The site considered here on the hydrogenase accessory protein HypB posed a problem of mixed chemistry. An exposed β-strand offered backbone groups for hydrogen bonding, while the helices and loops around it placed nonpolar side chains among histidines and aspartates. A binder covering such a surface has to bury the nonpolar groups and still compensate the polar ones for the water they lose.

The target sequence was: MEKTMCNSASHTHDHDHDHDHSHVSVVENIMNQNDLLARHNQKLLDASGIFAINIMASPGAGKTSVILKIIEELSDRYKIAVIEGDTAPVTIDADKIVAAGVPATQINTGGNCHLDAHMMMHGLDALDLKGVDLLIVENVGNLVCPAGVALGTHANVVIASIPEGDDKPYKYPNIYRGIDVILMNKIDLLPYVDFDMDYFVTGLEMLNPGLTSFPVSAKTSEGIDGFAGWLEARILEKRAA

The starting minibinder, 64 residues long, was: RIFNWDAFREEAEEILKKNGIDYISITLIVVLTKDSAKIYAYVEDEDGEFYVIDLNDKTLRKLQ

A model of the two together, with the target as the first chain:
């Protein structure tokens, strides 16, 4: 009764709003419904003993490559499943995941630039989650659009890449405010690009103090073991709960 | 792999029409394993009810 109880004072009388407020109320109601569905999704995951992450990144940041390295590190010890949101009519990325031995579900987002809790609920229904330890949700290849849309996963992970530059925390602060982990991918390219790590990290700390970060290269595997260890700790915590 | 999503959507729409369901949304989902691809259409109707169509065997099931 938790969140619905605190909202009950005004819910039955929203009809008092005028036309302009009616439009705003519909938008806010949709977001509240998404959050309620996200909580439902999280209860299902918790009851199943599944730790779930939501991975967000710009196109070309290496989202699928990172996921494949996680599978390489963990899949001999933990059962992994993947949900992939995509607008495209092809399953190229999901096929790579399946070739690595992990079942994958691709949700056609129908032109939407992000997944929502409704689509997440459908992906969970479509997958066989029996025995799964880790669920990886690969969001649509858009970094800005998915920000702030709860799915019911336990951690939000952003993949930034060195070639994308060091100023996105200053230009697009909302991407970073509410995330749990950032992966700084493609560190093997640092010798070849102008990237000011201190400037980038200063922006992250300003927006999200104490944000957990991992410098990584999906190409060389550098740093992947650190992130895999972070995941493993959460998987084991979920089992003990 | 390449799927004809338009054809699957049209098939889902035909099944919904046969069952008298006026939908707001259809979400197409493919579940992939090494040896299989299973295609589903998840549907919300105008009354807020949810359905899933298994497009591999053409069955319609009401969710919760």
């Amino acid at each position: 009764m938790e969140k619905t109880m605190c909202n009950s004072a005004s819910h039955t009388h929203d009809h008092d709003h005028d036309h302009d407020h009616s439009h705003v109320s519909v938008v806010e109601n949709i977001m509240n419904q998404n959050d309620l569905l996200a909580r439902h999704n999280q209860k299902l995951l918790d009851a199943s003993g599944i730790f779930a992450i939501n991975i967000m990144a710009s196109p070309g940041a290496g989202k699928t490559s990172v996921i494949l390295k996680i599978i390489e590190e963990l899949s001999d010890r933990y059962k992994i499943a993947v949900i992939e949101g995509d607008t495209a009519p092809v399953t190229i990325d999901a096929d790579k995941i399946v070739a690595a031995g992990v079942p994958a579900t691709q949700i056609n987002t129908g032109g939407n630039c992000h997944l929502d809790a409704h689509m997440m609920m459908h992906g969970l229904d479509a997958l066989d989650l029996k025995g799964v330890d880790l669920l990886i949700v690969e969001n649509v290849g858009n970094l800005v659009c998915p920000a702030g849309v709860a799915l019911g996963t336990h951690a939000n992970v952003v993949i930034a890449s060195i070639p994308e530059g060091d100023d996105k925390p200053y230009k697009y602060p909302n991407i970073y405010r509410g995330i749990d982990v950032i992966l700084m991918n493609k560190i093997d390219l640092l010798p070849y690009v102008d990237f000011d790590m201190d400037y980038f990290v200063t922006g992250l700390e300003m927006l999200n103090p104490g944000l957990t970060s991992f410098p990584v290269s999906a190409k060389t595997s550098e740093g992947i073991d650190g992130f895999a260890g972070w995941l493993e700790a959460r998987i084991l915590e979920k089992r003990a709960a | 792999r390449i799927f004809n999503w338009d054809a699957f959507r049209e098939e889902a729409e035909e099944i919904l029409k046969k069952n008298g369901i006026d939908y707001i949304s259809i979400t197409l989902i493919v579940v992939l394993t090494k040896d299989s691809a299973k295609i589903y259409a998840y549907v919300e109707d105008e009354d807020g009810e949810f359905y899933v169509i298994d497009l591999n065997d053409k069955t319609l099931r009401k969710l919760q």

Nothing was tested at the bench; all structures and effects on binding were computed predictions. Below, residues numbered up to 64 belong to the binder, and those with higher numbers to the target.

In the starting model, the binder's first strand paired with the target's strand, the backbones of L28, V30 and L32 bonding to N108, Q106 and A104. Binder residues I29, Y42 and F50 lay against the target helix carrying H122, and the amino terminus followed the target loop around P89 and T91. Each design was made from the running best, initially this starting sequence.

The first design combined R1H, I29W, V30L and R61Y. According to the prediction, it bound the target far worse than the running best. I29 had rested against I107 and H122, V30 against Q106, and the arginines had formed salt bridges with D95 and D125. The variant could not be placed reliably, so crowding by tryptophan and loss of charge pairing remained only possible causes.

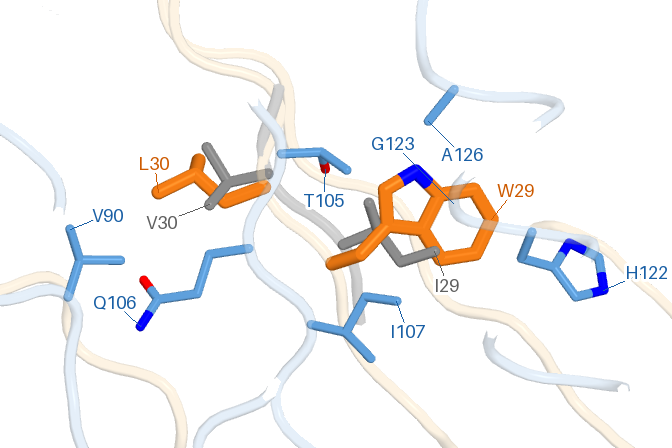
I29W and V30L near target I107, H122 and Q106, with old side chains in gray, new ones in orange and target residues in blue. Throughout, dashed lines are the polar contacts of just the one model drawn; the text follows the consensus of the predictions, so the two can differ.

The set I29Q, V30E, Y42K and E44H was a large predicted loss for binding. No trustworthy arrangement of the complex emerged. Y42, on the second strand, had covered H122, D125 and A126 and hydrogen-bonded to D125 and the A126 backbone, whereas E44 had only grazed H118. Putting flexible polar side chains at positions 29, 30 and 42 plausibly removed much of the nonpolar contact.

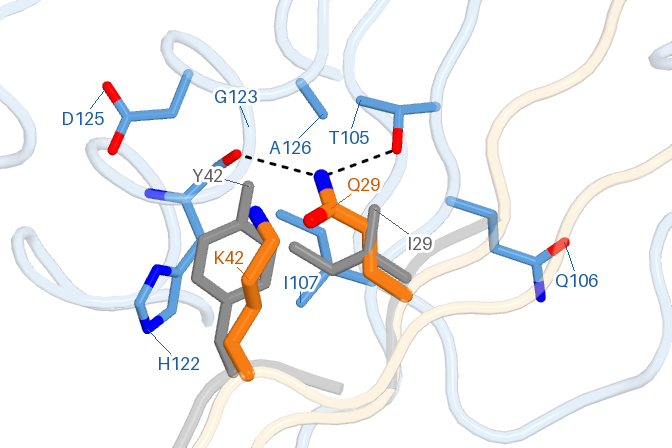
I29Q and Y42K near target I107, H122, D125 and A126.

The K34A and S36G variant, set against the running best, was computed to be a weaker binder. Loop position 34 brushed V98 before and after, and position 36, in the second strand, had no lasting partner on the target. The contacts did not explain the decline, although glycine tends to destabilize strands.

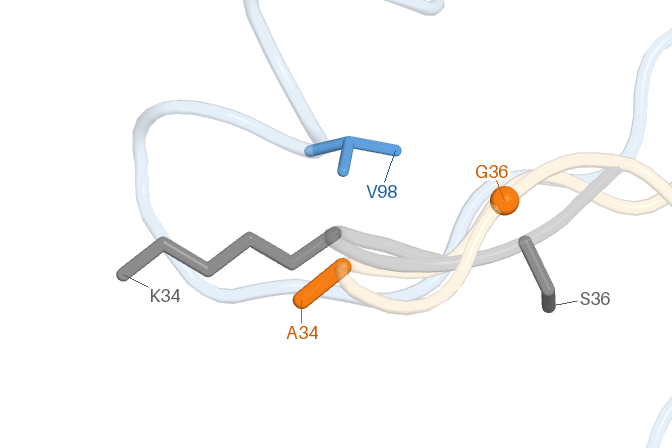
K34A and S36G with target V98.

With R1E and L63K, the next design was predicted to bind about as well as the running best. E1 kept the backbone hydrogen bonds to T91 and D95 but lost the salt bridge to D95. At the other end of the chain, K63 formed a salt bridge with D125, which leucine had hardly reached. The changes may have offset each other, and neither was kept.

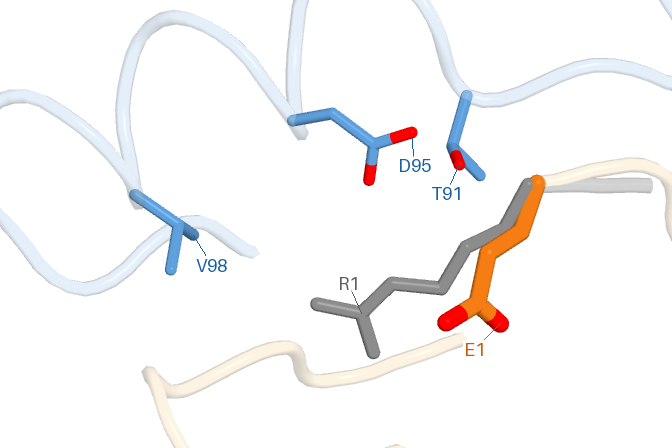
R1E near target T91, D95 and V98.

Together, Y42R and F50R were a modelled loss for binding. R42 still lay on H122 and paired with D125, but the contacts that Y42 and V31 had made with A126 disappeared. On the third strand, R50 left H118 and H122 for M121, while E44 gained a hydrogen bond to H118. The new polar interactions apparently did not repay what the aromatic rings had supplied.

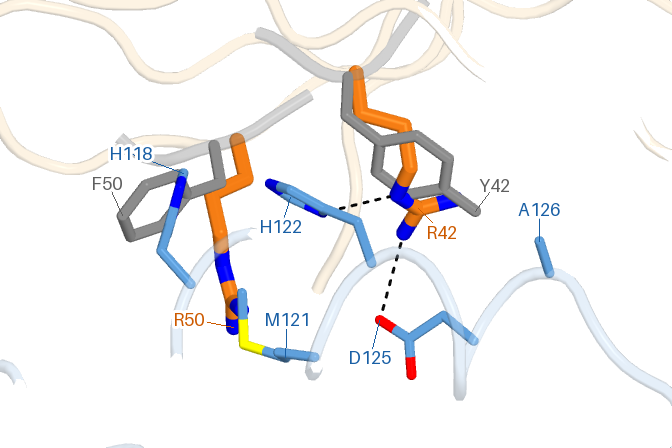
Y42R and F50R near target H118, M121, H122, D125 and A126.

The W5F and L32E variant was expected to be a much weaker binder than the running best. W5, in the binder's helix, had leaned on P89, and L32 on T91 and A94. The new binding geometry was too uncertain to interpret. A carboxylate close to D95 may have been repelled, but the smaller ring at position 5 could also have been responsible.

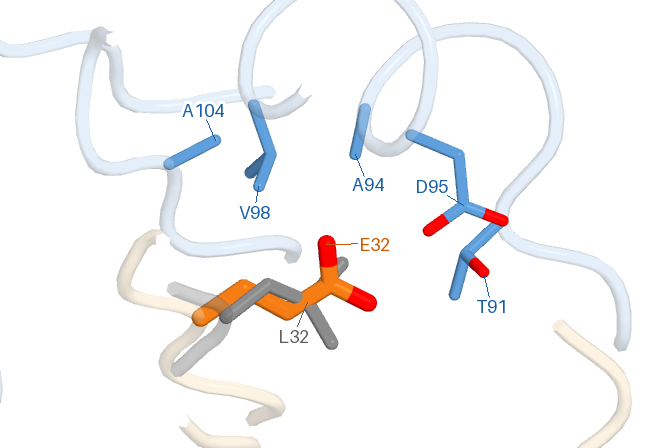
L32E, laid onto the earlier design's pose, near target T91, A94 and D95.

The next design carried L32Q and F50E. According to the prediction, it bound better than the running best. Q32 preserved the backbone pairing with A104 and exchanged leucine's contacts with T91 and A94 for a hydrogen bond to D95 and contact with V98. E50 hydrogen-bonded to H118 and H122, against which phenylalanine had simply rested. Elsewhere W5 met Q106 as the V30 side chain left it, and Y40 reached A126.

An amide can donate a hydrogen bond to aspartate, and a carboxylate can accept one from histidine, so either replacement could have helped. Both were carried forward in the new running best.

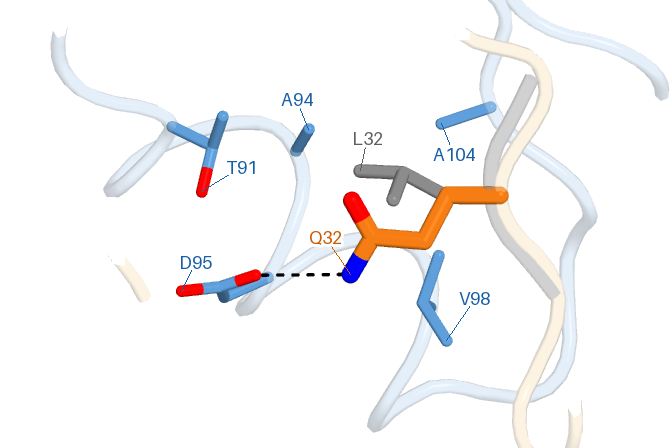
L32Q near target T91, A94, D95, V98 and A104.

The combination of I2T, D6K, F8M and L63K was a predicted gain for binding. Position 2 shifted from V90 to T91, K63 settled against D125, and T27 came to lie on H122. Helix positions 6 and 8 had no persistent target contact in either form. Meanwhile Q32 lost its interactions with D95 and V98, and E50 its bond to H122, suggesting that these were dispensable. Added positive charge may have suited the target's aspartates, but no single replacement could be credited. This design became the running best, with all four retained.

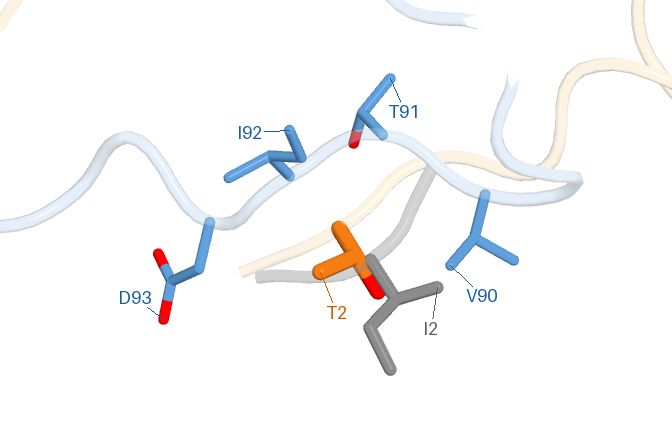
I2T near target V90, T91, I92 and D93, with the old binder laid onto the new pose.

The T27L, V31I, E50H and R61K variant, set against this running best, was a weaker binder in the model. L27 extended its contact from H122 to I107 and M119, I31 kept valine's partners T105 and A126, and K63 gained a salt bridge to D125. However, H50 lost glutamate's hydrogen bond to H118, and K61 lost a marginal contact with D125. A larger nonpolar contact was thus not enough, perhaps because the bond to H118 mattered more.

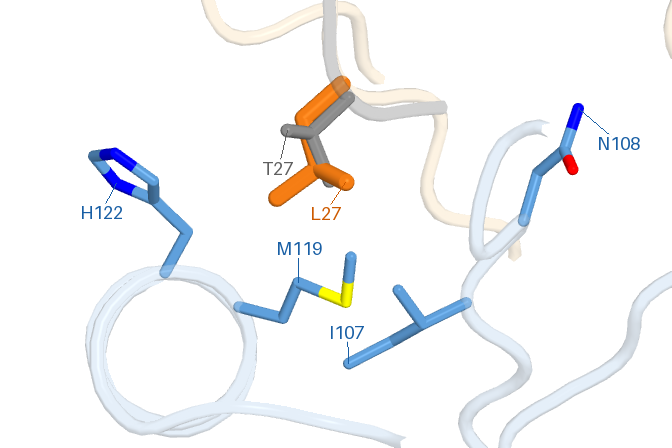
T27L near target I107, N108, M119 and H122.

A design with Q32M and Y42N was predicted to bind worse than the running best. Methionine maintained the backbone pairing with A104 but not the hydrogen bond that Q32 by then made to Q106. N42 touched and bonded to H122 but fell short of D125 and A126. Either loss could have contributed, and a salt bridge from K63 to D125 did not make up the difference.

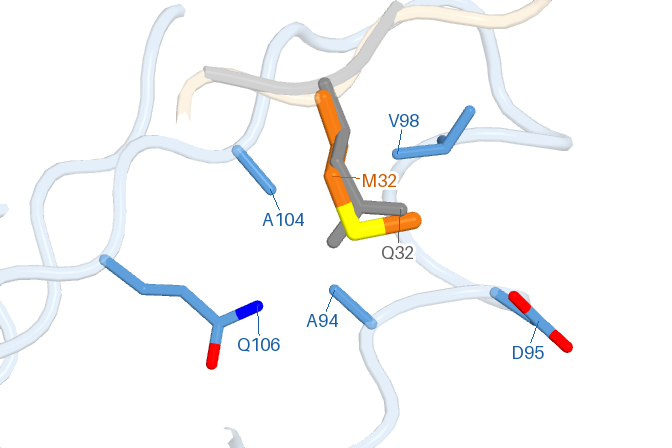
Q32M near target D95, V98, A104 and Q106.

Introducing W5H, V31F, Q32L and E50F was a large computed loss for binding. Tryptophan had spanned P89, Q106, I107 and N108 and bonded to the A88 backbone; the smaller histidine held only P89 and N108, hydrogen-bonding to the latter. F31 moved from T105 and A126 to P103 and L127, and Y40 left A126. The reversions at 32 and 50 removed the hydrogen bonds to Q106 and H118. Although R1 regained bonds to T91 and its salt bridge with D95, poorer fit across the rest of the site probably dominated.

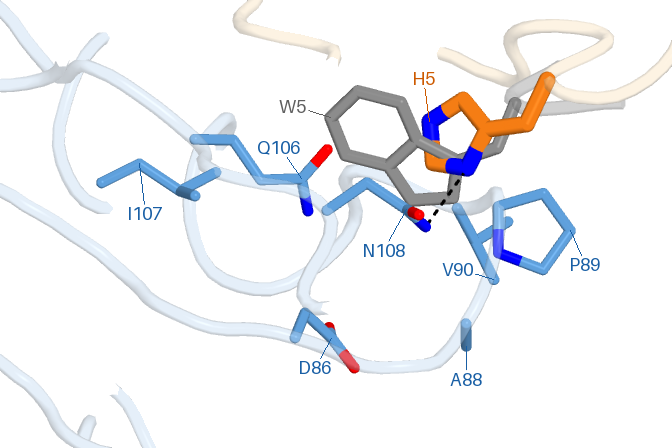
W5H near target A88, P89, Q106, I107 and N108.

The R1Y, I29S, V30L and D47T variant was modelled as a far weaker binder than the running best. Serine only skimmed the surface where I29 had fitted against I107 and H122, and nearby Y42 lost its hold on D125 and Y40 on A126. Y1 made only glancing contacts, and loop position 47 remained uninvolved. L30 added contact with T91 and Q106, and K63 paired with D125, so the space left at position 29 was a likely, though unisolated, cause.

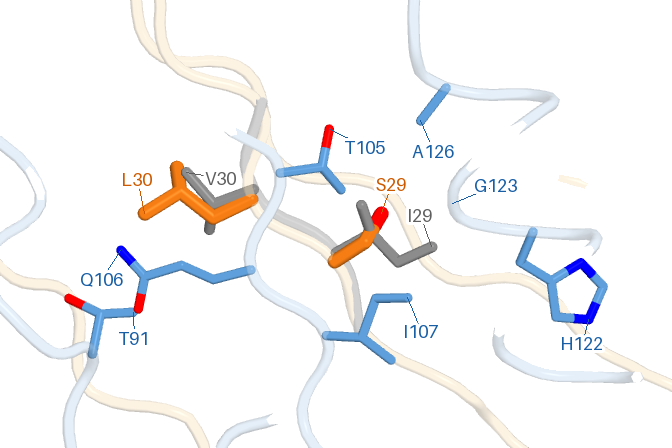
I29S and V30L near target T91, Q106, I107 and H122.

According to the prediction, the A7K and K58G variant bound much like the running best. Neither position 7, in the helix, nor position 58, in the fourth strand, engaged the target steadily before or after, which was consistent with their tolerance. The replacements were not retained.

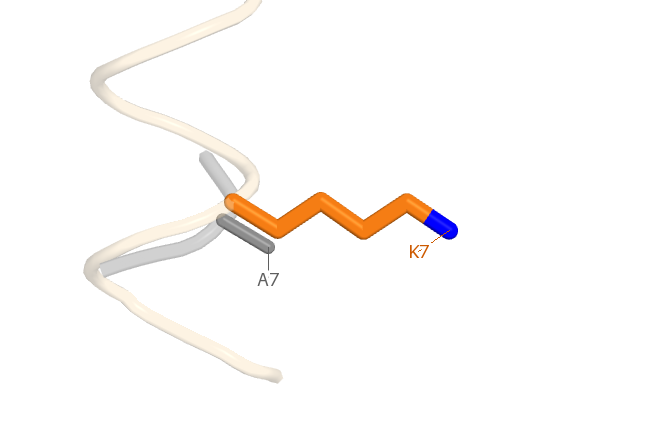
A7K, with no target residue close enough to be drawn.

The pair Y42T and E46T was a large predicted loss for binding. Like asparagine before it, T42 touched and hydrogen-bonded to H122 but gave up D125 and A126, and I29 also lost contact with I107. New interactions of W5 with D86 and K63 with D125 did not compensate. Since loop position 46 had no regular target contact, removal of the tyrosine was the more probable cause.

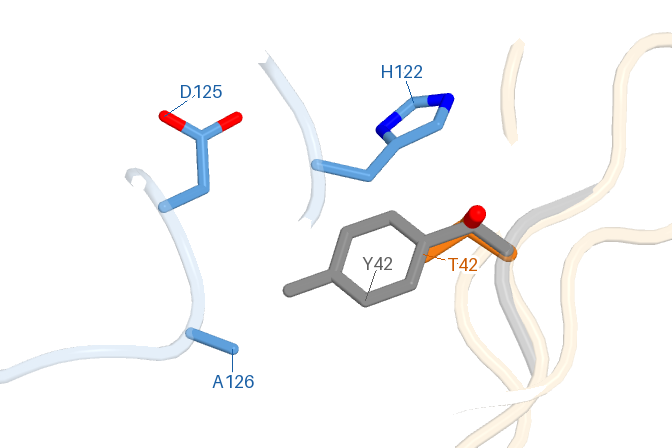
Y42T near target H122, D125 and A126.

The N4D and K6D variant, set against the running best, was computed to be a roughly equivalent binder. D4, just before the helix, brushed P89, D6 found no partner, and K34 gained contact with A99. Tolerance of this added negative charge argued against K6, or net charge alone, as the source of the earlier gain. The running best stayed unchanged.

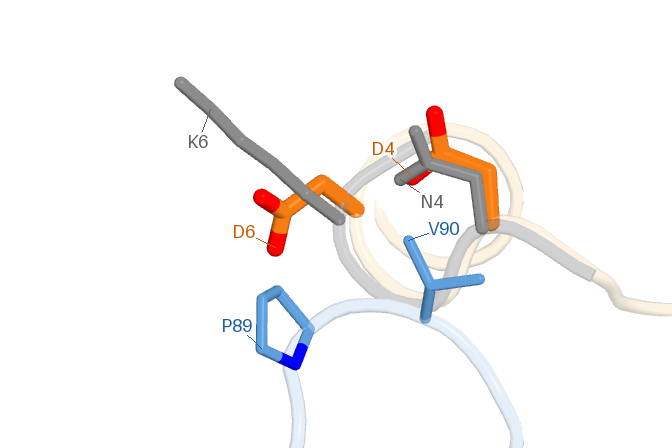
N4D and K6D with target P89 and V90.

With I29L, V30T, T33V and Y40I, the design was predicted to bind worse than the running best. L29 added T105 and A126 to isoleucine's partners, T30 preserved the backbone bond to Q106, and V33 rested on P103. On the second strand, I40 scarcely reached A126, which tyrosine had covered. The missing ring or the altered shape at 29 may have been responsible, but the contacts gave no clear answer.

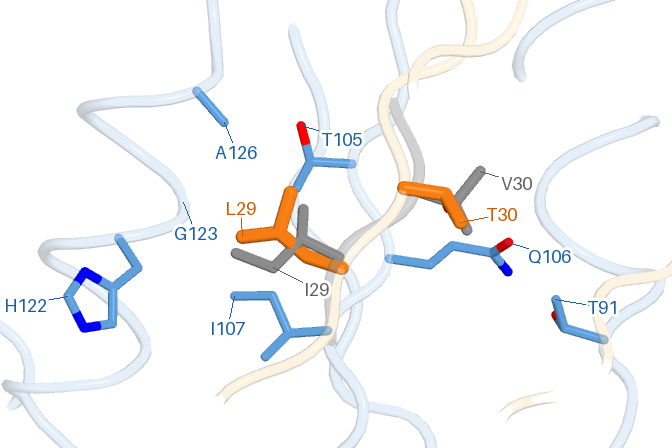
I29L and V30T near target T105, Q106, I107, H122 and A126.

S36E with L60I was essentially binding-neutral in the model. These positions, in the second and fourth strands, made no sustained contact with the target with either side chain. Position 36 therefore seemed not to require serine, but neither replacement was carried forward.

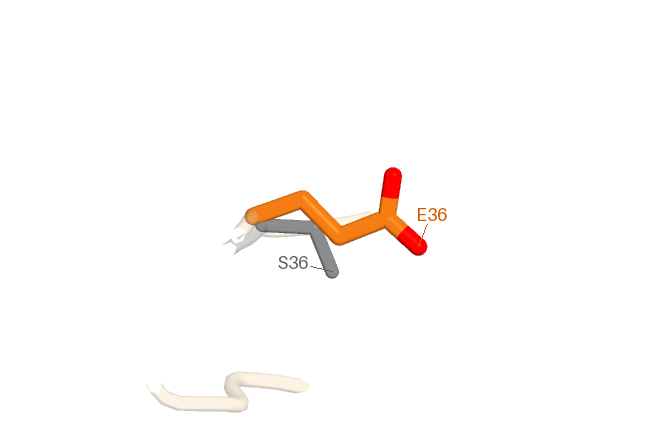
S36E, with no target residue near enough to be shown.

The L28V and Y42E variant was predicted to be a far weaker binder than the running best. It could not be positioned on the target with confidence. L28 had bonded to N108 through its backbone, which valine could in principle also do. Glutamate at 42, however, removed the ring and would have put a negative charge beside D125, making it the likelier source of the loss.

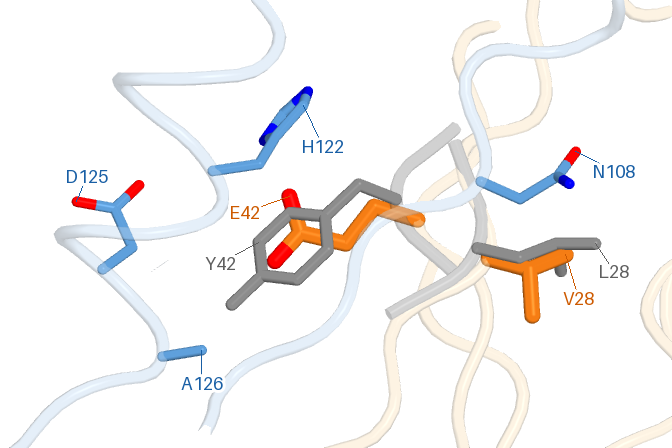
Y42E and L28V near target N108, H122, D125 and A126.

The best design overall carried I2T, D6K, F8M, L32Q, F50E and L63K. It was predicted to bind far better than the starting design, and its interface was modelled with confidence.

Its sequence was: RTFNWKAMREEAEEILKKNGIDYISITLIVVQTKDSAKIYAYVEDEDGEEYVIDLNDKTLRKKQ

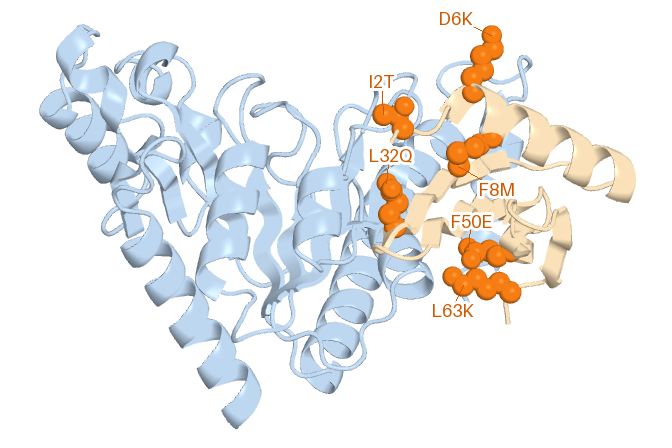
The whole final complex, with the target in pale blue, the binder in pale orange and side chains that differ from the start as orange spheres.

The predictions favored a binder that paired its backbone at positions 28, 30 and 32 with target N108, Q106 and A104, and supported that pairing with closely fitting side chains. These were isoleucine at 29 against I107 and H122, valine at 31 against T105 and A126, tryptophan at 5 between P89 and the target strand, and tyrosine at 40 on A126. The most repeated evidence concerned tyrosine at 42, which combined broad contact along the target helix with hydrogen bonds to D125 and A126; every design lacking it fared worse. Around this core, the predictions favored a neutral amide at 32 near Q106 and a carboxylate at 50 facing H118, with threonine at 2 and lysine at 63 accommodated at the edges.

They disfavored designs with short or charged residues at 42, polar or very bulky ones at 29, smaller rings at 5 or larger side chains at 31, and an added salt bridge to D125 did not rescue a weakened core. Because replacements always came in groups, each of these preferences remained an inference from the predicted behavior of whole designs.